# Nanobody variants against Halobacterium salinarum elongation factor 1-beta

The starting design was a 118-residue nanobody (VHH) that could not be placed reliably on its target, elongation factor 1-beta from Halobacterium salinarum. All structures and binding verdicts here are predictions from a modelled interface, not measurements.

Target sequence: MSKVAAVLKVMPDSPDIDLDGLEADLSESLPDGAEINGTDTEEVAFGLTALLTTVIVPDDSGGTEAVEDAFGAVDDVESVSVEEVGRL

Starting binder: EVQLVESGGGLVQPGGSLTLSCAASGFATGLNEMAWYRQAPGKKRELVAGVEDDGETLYMDSVKGRFTISRDNAKNSVYLQMNSLRAEDTAVYYCAANADDGTKKFYWGQGTLVTVSS

Backbone model:
């Protein structure tokens, strides 16, 4: 019961974004104790592609919320939303 | 030949209004999604507003309440009514659309310049 897994949907601010570069920037933004477990892409609407990230965080204060805040502060990110959350 | 042709751009003062139009031609099927994007100097192209074939719309937060997207499926056209224009709305505005053929391929127009300046 020490960790939480979440799938975060990261919307880029442009259809021209380099998604591999965005993933690297997100990985660098992670707070201590958090890690990215996997990524995928989803074609959303109007020509945009979202980056779906599965993150693992400690089950204590600042969990997924800290990751959401960090991802939202990354350049090229329009928004971050939580798609799924589960305890490990 | 698939074409998207924008019109209606120009110079306007802050607080003013413009209507952008985009006519699509050369599609063998109907159009699915239609959208307006914009690109300011030195910035990436960003989605301004989108409309689906059923009329469902989406707007970027900074334009909500000021811009209205609409479409006329009989004319394969999409419109952007821009009100309460601000200097930060200065950009080249692009029409974009995909065909209702399952490919999700997006086509782009050449762009029309909107300059908001006193």
């Amino acid at each position: 019961m020490s960790k939480v897994a979440a799938v975060l949907k990261v919307m880029p601010d442009s259809p021209d974004i380099d998604l591999d570069g965005l993933e690297a920037d997100l990985s660098e933004s992670l707070p201590d104790g958090a890690e990215i477990n996997g990524t995928d892409t989803e074609e959303v609407a109007f020509g945009l592609t979202a980056l779906l990230t599965t993150v693992i965080v400690p089950d204590d204060s600042g969990g997924t919320e800290a990751v959401e805040d960090a991802f939202g502060a990354v350049d090229d990110v329009e928004s971050v939303s939580v798609e799924e959350v589960g305890r490990l | 030949e698939v074409q998207l042709v924008e019109s209606g751009g120009g110079l306007v003062q802050p607080g003013g209004s413009l209507t952008l139009s985009c006519a699509a031609s050369g599609f063998a099927t109907g159009l699915n999604e239609m959208a307006w994007y914009r690109q300011a100097p030195g910035k990436k192209r960003e989605l301004v507003a989108g409309v689906e074939d059923d009329g469902e719309t989406l707007y970027m937060d900074s334009v909500k309440g000021r811009f209205t997207i609409s479409r006329d499926n009989a004319k394969n056209s999409v419109y952007l009514q821009m009100n309460s224009l601000r200097a930060e709305d200065t950009a080249v505005y692009y029409c974009a659309a995909n065909a209702d053929d399952g490919t999700k391929k997006f086509y782009w127009g050449q762009g029309t310049l909107v300059t908001v300046s006193s």

Numbering is sequential along each chain and follows no antibody scheme. Residues belong to the binder unless marked as the target's. Each mutant was made from, and compared with, the best design so far, called the incumbent.

## 1. A35→W

For A35→W in CDR1, the predicted binding verdict was neutral, with both designs faring equally poorly. Exchanging a methyl group for a large indole left the binder without a dependable pose, and the starting design was kept.

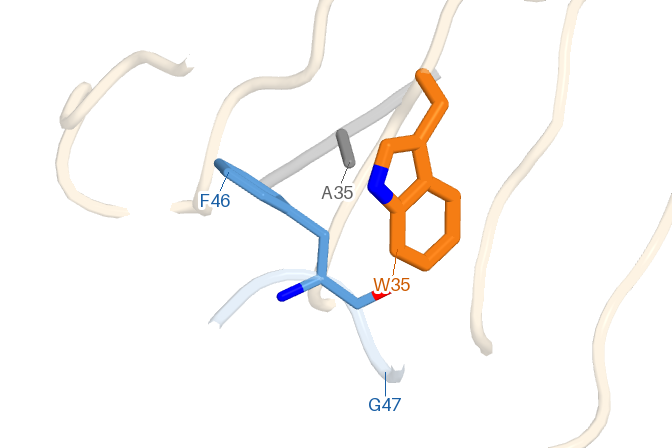
A35→W with target F46 and G47, showing the old side chain in gray, the new in orange and target residues in blue. Here and below, any dashes link polar atoms that lie close in one sampled model; the description keeps to bonds found in a majority of the models.

## 2. E33→M

The E33→M replacement in CDR1 was neutral with respect to predicted affinity, which remained poor. Neither the carboxylate nor the uncharged thioether gave a settled complex from which to read contacts. E33 stayed.

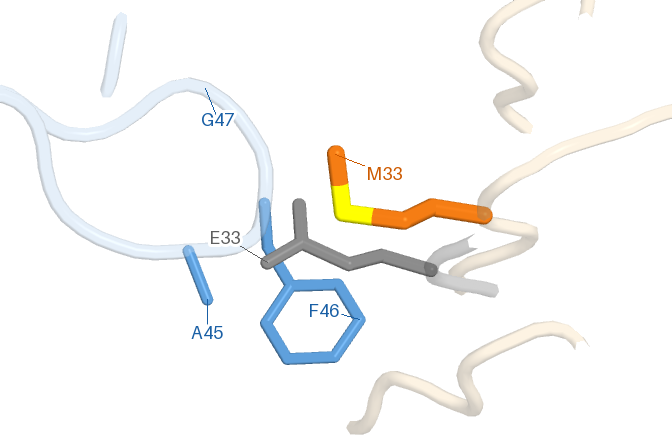
E33→M with target A45, F46 and G47.

## 3. E52→D and F106→W

Upon E52→D in CDR2 and F106→W in CDR3, the complex was predicted to form as poorly as before. A shorter acid and a larger aromatic ring left the binder's placement unresolved, and neither was retained.

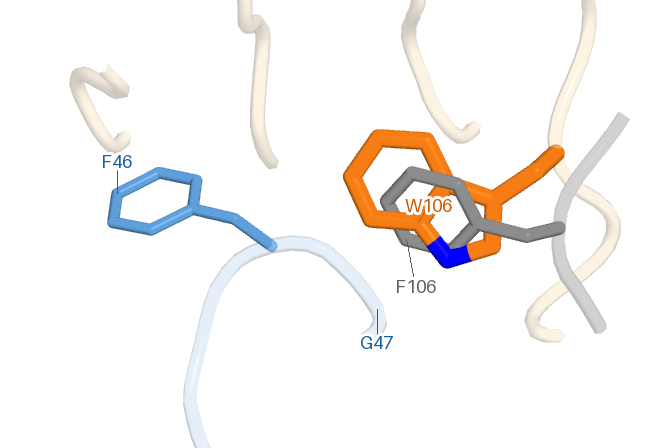
F106→W with target F46 and G47.

## 4. L31→I

For L31→I in CDR1, the computed verdict was roughly neutral. Moving the branch point of this hydrophobic side chain produced no convincing pose, so the starting design remained the incumbent.

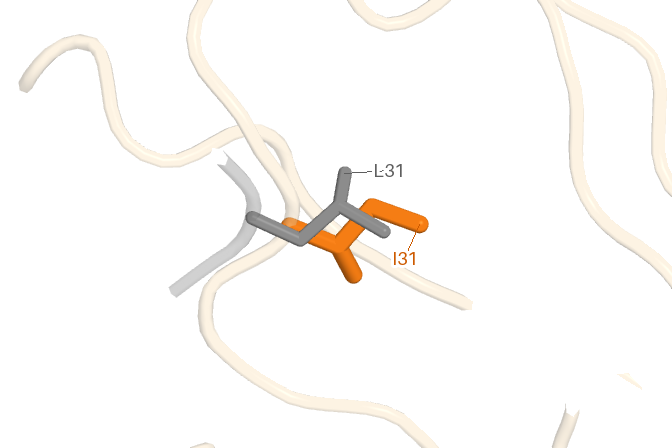
L31→I, with no target residue near enough to draw.

## 5. F106→Y

The F106→Y replacement in CDR3 enhanced predicted affinity for the target. The binder now adopted a defined pose, with Y106 resting against F46 in a target loop. Tyrosine keeps the ring of phenylalanine and adds a hydroxyl, which plausibly suits a loop offering both an aromatic side chain and polar backbone groups. This mutant became the incumbent.

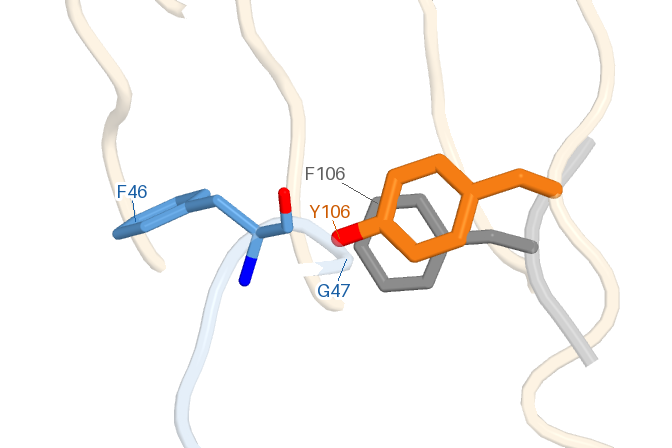
F106→Y with target F46 and G47.

## 6. L58→M and Y106→F

Upon L58→M in CDR2 and Y106→F in CDR3, the modelled complex probably formed less readily. L58 and Y106 had both lain against target F46, whereas the mutant could not be placed reliably. Loss of the hydroxyl was the likelier cause given mutant 5, although the replacements were not separated here. The incumbent stood.

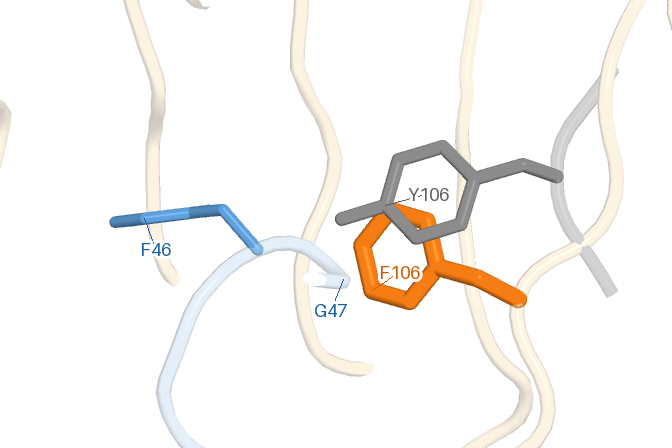
Y106→F with target F46 and G47.

## 7. E52→T, L58→M, G102→N and K105→E

For E52→T and L58→M in CDR2, with G102→N and K105→E in CDR3, the predicted verdict was favorable. E52 had pressed against target F46, whereas T52 only grazed it, and M58 preserved the packing of leucine on that ring. Positions 102 and 105 had no persistent target contact before or after.

Removing a charge from beside a hydrophobic ring may have helped, but no single replacement could be credited. All four were carried forward.

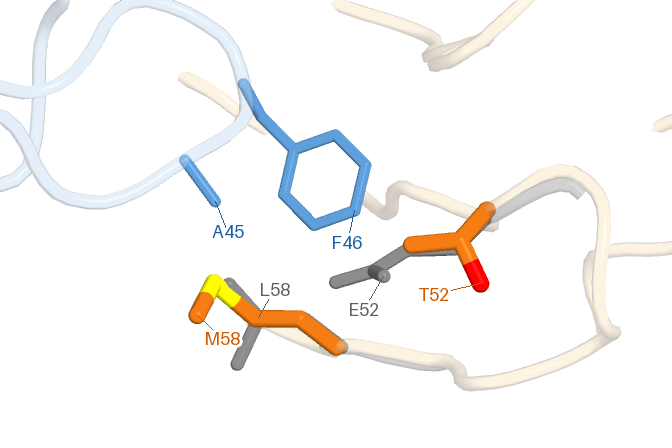
L58→M and E52→T with target A45 and F46.

## 8. G30→P, D100→I, N102→D and Y106→W

Combining G30→P in CDR1 with D100→I, N102→D and Y106→W in CDR3 greatly reduced predicted affinity. Positions 30, 100 and 102 made no lasting target contact in either design, while W106 reached target G47 as well as F46.

In the framework, R45 gained a backbone hydrogen bond to target D16, and E46 no longer sat near the like charge of target D13. However, L47 lost both its backbone-to-backbone hydrogen bond with target D13 and its packing on target L48. These changes suggested a less favorable seating of the binder, and the mutant was discarded.

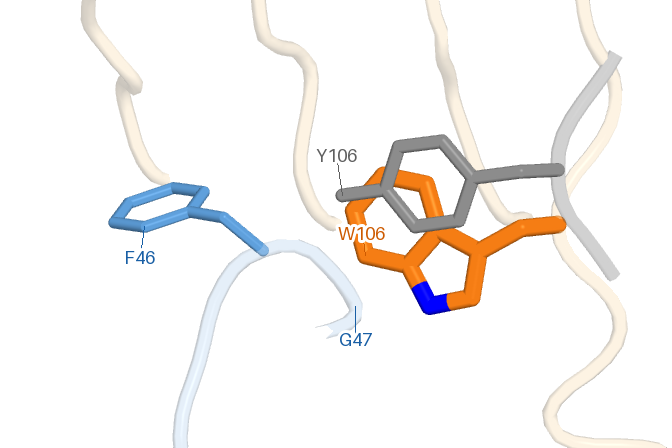
Y106→W with target F46 and G47.

## 9. E33→M and V51→Q

Upon E33→M in CDR1 and V51→Q in CDR2, the complex was predicted to form far less readily, and its pose became uncertain. E33 had packed against target A45 and F46 and hydrogen-bonded to the latter's backbone, whereas V51 had only brushed target F46. Methionine is a poor substitute for a carboxylate in such a bond, which may explain the loss, although Q51 could have contributed. Neither was kept.

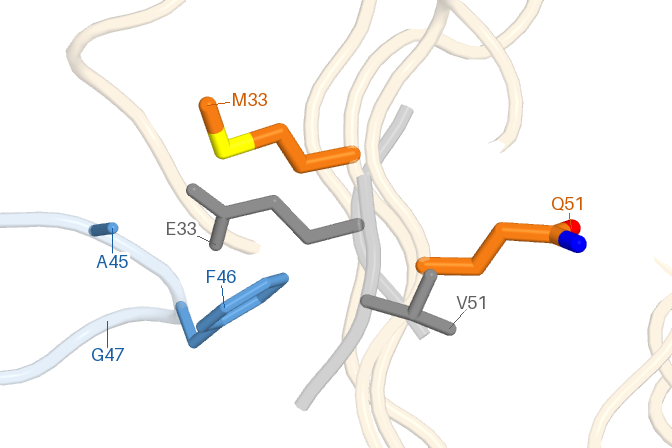
E33→M and V51→Q with target A45, F46 and G47.

## 10. A28→T and N32→H

For A28→T and N32→H in CDR1, the computed verdict was slightly favorable. Neither position engaged the target consistently before or after, so the contacts did not explain the gain. Both replacements entered the incumbent.

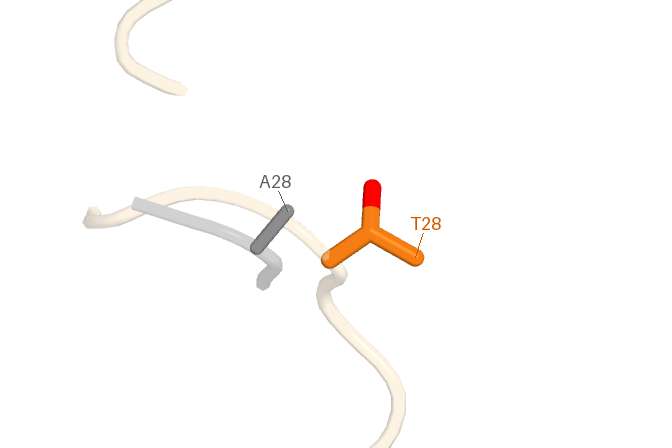
A28→T, with no target residue close enough to show.

## 11. G50→F and V51→A

The G50→F and V51→A replacements in CDR2 sharply reduced predicted affinity. Both original residues had lightly touched target F46, and the mutant had no dependable pose. Because glycine lacks a side chain, a phenyl ring at position 50 may have filled space needed by the target's ring, though an effect of A51 could not be excluded. The incumbent was retained.

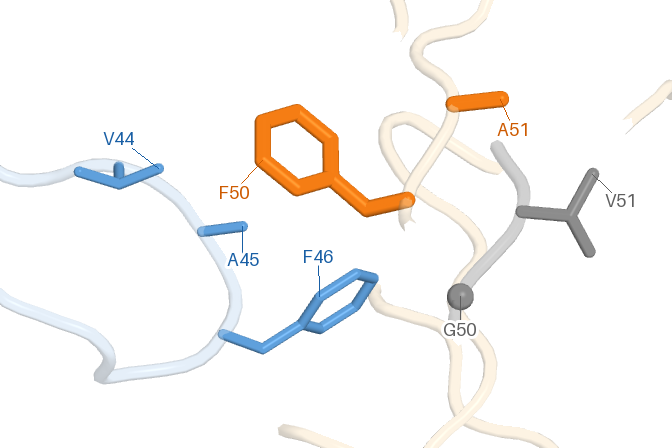
G50→F and V51→A with target V44, A45 and F46.

## 12. D54→S and Y106→W

Upon D54→S in CDR2 and Y106→W in CDR3, the modelled complex formed less readily. Position 54 had no stable target contact with either residue. W106 kept the packing on target F46 and extended it to target G47, while A35 gained contact with target F46 and K44 with target D76.

The added contacts did not account for the decline. Tryptophan may have been too bulky, or the tyrosine hydroxyl may have mattered, but its effect was not isolated. Both replacements were dropped.

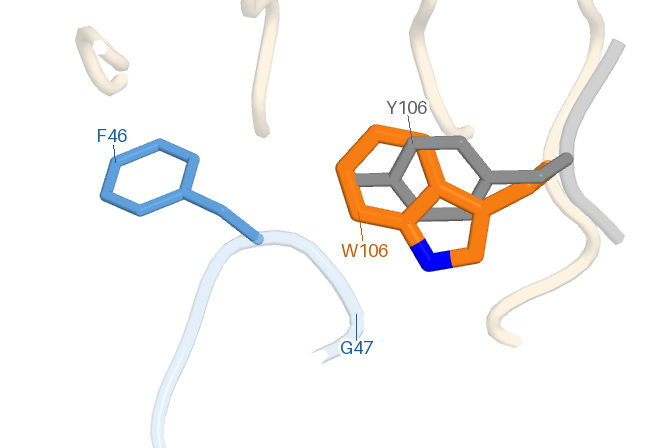
Y106→W beside target F46 and G47.

## 13. V51→K and T52→I

For V51→K and T52→I in CDR2, the predicted verdict was slightly unfavorable. K51 skimmed target F46 as valine had, and I52 packed against it as T52 by then did. Framework K44 gained a salt bridge with target D13 and packing on target D76, but L47 lost contact with target L48. That hydrophobic loss may have outweighed the gains, since exposed salt bridges often contribute little. The incumbent was unchanged.

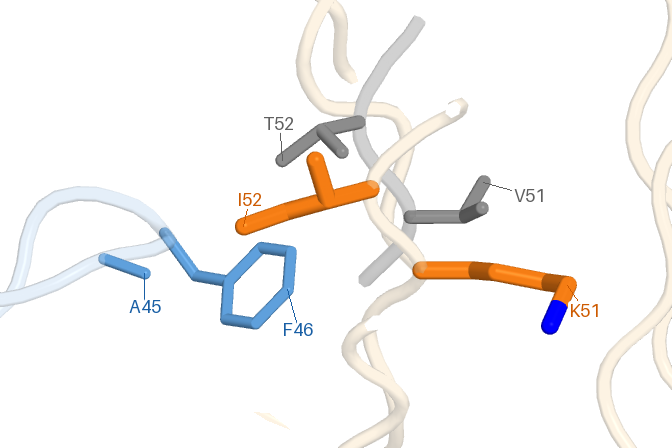
T52→I and V51→K with target A45 and F46.

## 14. E33→Y

The E33→Y replacement in CDR1 greatly reduced predicted affinity. Glutamate had lain along target A45 and F46 and hydrogen-bonded to the backbone there, while tyrosine left no reliable pose. This single change isolated the importance of E33, presumably because a rigid ring could not reproduce the fit of a slender, flexible acid. E33 was kept.

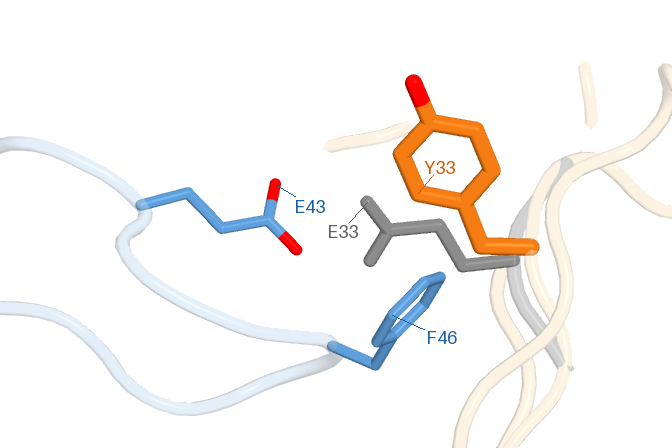
E33→Y with target E43 and F46, the old binder laid onto the new pose.

## 15. D100→E

Upon D100→E in CDR3, the complex was predicted to form more readily. Neither acid held a steady contact with the target, but Y106 gained a hydrogen bond to the backbone of target G47. The extra methylene may have acted indirectly, adjusting CDR3 so that the tyrosine hydroxyl was better placed. This mutant became the incumbent.

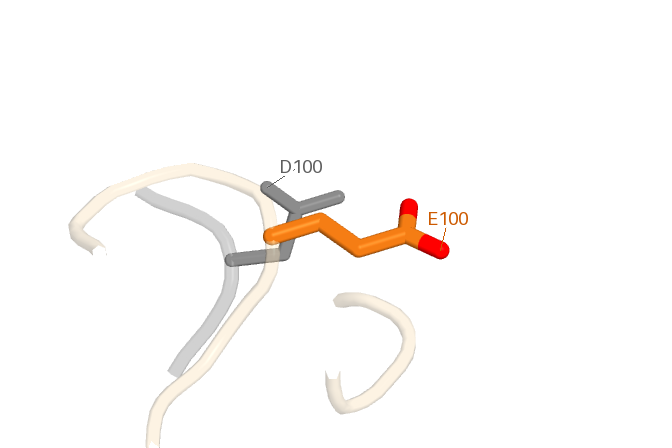
D100→E, with no target residue within drawing distance.

## 16. D54→G and A99→H

For D54→G in CDR2 and A99→H in CDR3, the computed verdict was slightly favorable. Both positions lacked persistent target contacts before and after, leaving the small gain unexplained. Both replacements were carried forward.

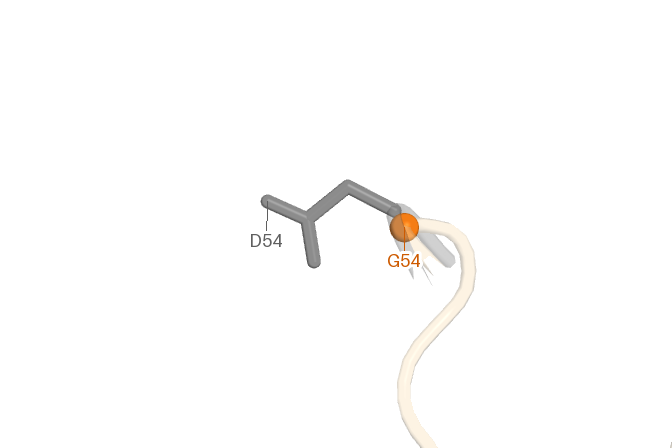
D54→G, with no target residue near enough to appear.

## 17. G50→L and Y106→G

The G50→L replacement in CDR2, paired with Y106→G in CDR3, severely reduced predicted affinity and left no defined pose. Y106 had packed against target F46 and G47 and hydrogen-bonded to their backbone, side-chain interactions that glycine cannot supply. Leucine also added bulk where G50 had just touched target F46. Either change might have sufficed, and neither was kept.

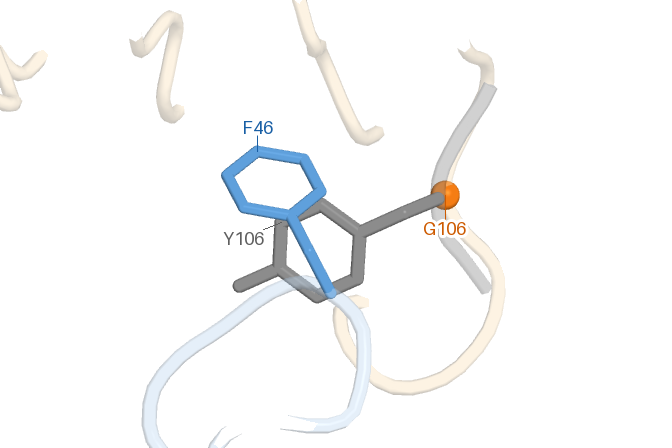
Y106→G with target F46, the old binder superposed on the new pose.

## 18. L31→I, E100→I, N102→D and Y106→W

Upon L31→I in CDR1 and E100→I, N102→D and Y106→W in CDR3, the modelled complex formed less readily. Positions 31, 100 and 102 made no sustained target contact in either design. W106 still rested on target F46, but the backbone hydrogen bonds made by tyrosine and the packing on target G47 were gone. A35 also lost contact with target F46, and K44 with target S14.

The missing hydroxyl was a plausible cause, possibly compounded by the removal of E100. The incumbent stood.

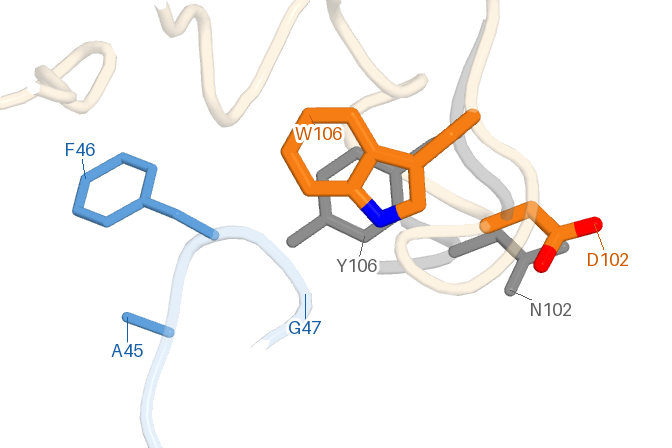
Y106→W and N102→D with target A45, F46 and G47.

## The final design

Mutant 16 was the best overall, carrying A28→T, N32→H, E52→T, D54→G, L58→M, A99→H, D100→E, G102→N, K105→E and F106→Y. Its predicted binding was far better than that of the starting design, and its interface was modelled with moderate confidence.

Final binder: EVQLVESGGGLVQPGGSLTLSCAASGFTTGLHEMAWYRQAPGKKRELVAGVTDGGETMYMDSVKGRFTISRDNAKNSVYLQMNSLRAEDTAVYYCAANHEDNTKEYYWGQGTLVTVSS

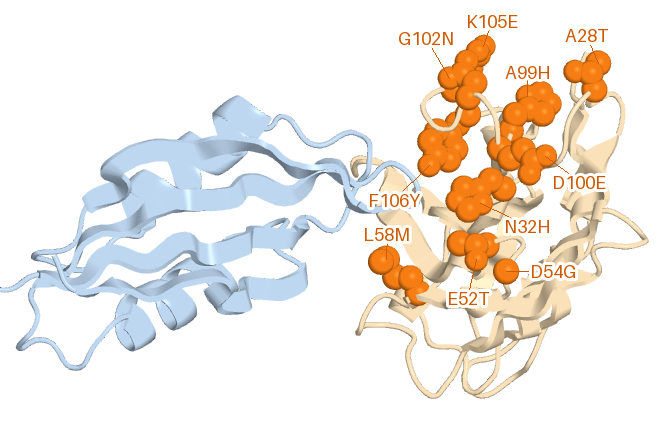
The whole final complex, with the target in pale blue, the binder in pale orange and side chains that differ from the start as orange spheres.

## What the target wants from a binder

The predictions favored a binder that surrounds target F46 and hydrogen-bonds to the backbone of its loop. Tyrosine at position 106 and glutamate at 33 each supplied both packing and hydrogen bonding, and each was supported by a single replacement. Framework Y37 also bonded to that backbone, while A35, L47, T52 and M58 lined the site. Uncharged side chains appeared to suit positions 52 and 58, though they were tested only in combination. Glutamate was preferred to aspartate at 100, apparently through its influence on Y106.

The framework carried much of the remaining interface, although these residues were never varied. L47 paired its backbone with that of target D13 and packed on target L48, Y37 lay against target P15, and M60 and the backbone of D61 met target E78. Positive side chains suited the acidic surroundings, with salt bridges from K44 to target D76, R45 to target D16 and, in CDR3, K104 to target E43. E46 and D61 remained near the like charges of target D13 and E78, respectively, at an untested cost.

The predictions favored keeping glycine at 50, since both mutants with bulk there lost their pose, albeit alongside other changes. They disfavored designs that exchanged E33 for tyrosine or methionine once a pose was established, and every design that gave up Y106 for phenylalanine, tryptophan or glycine, even when new contacts appeared.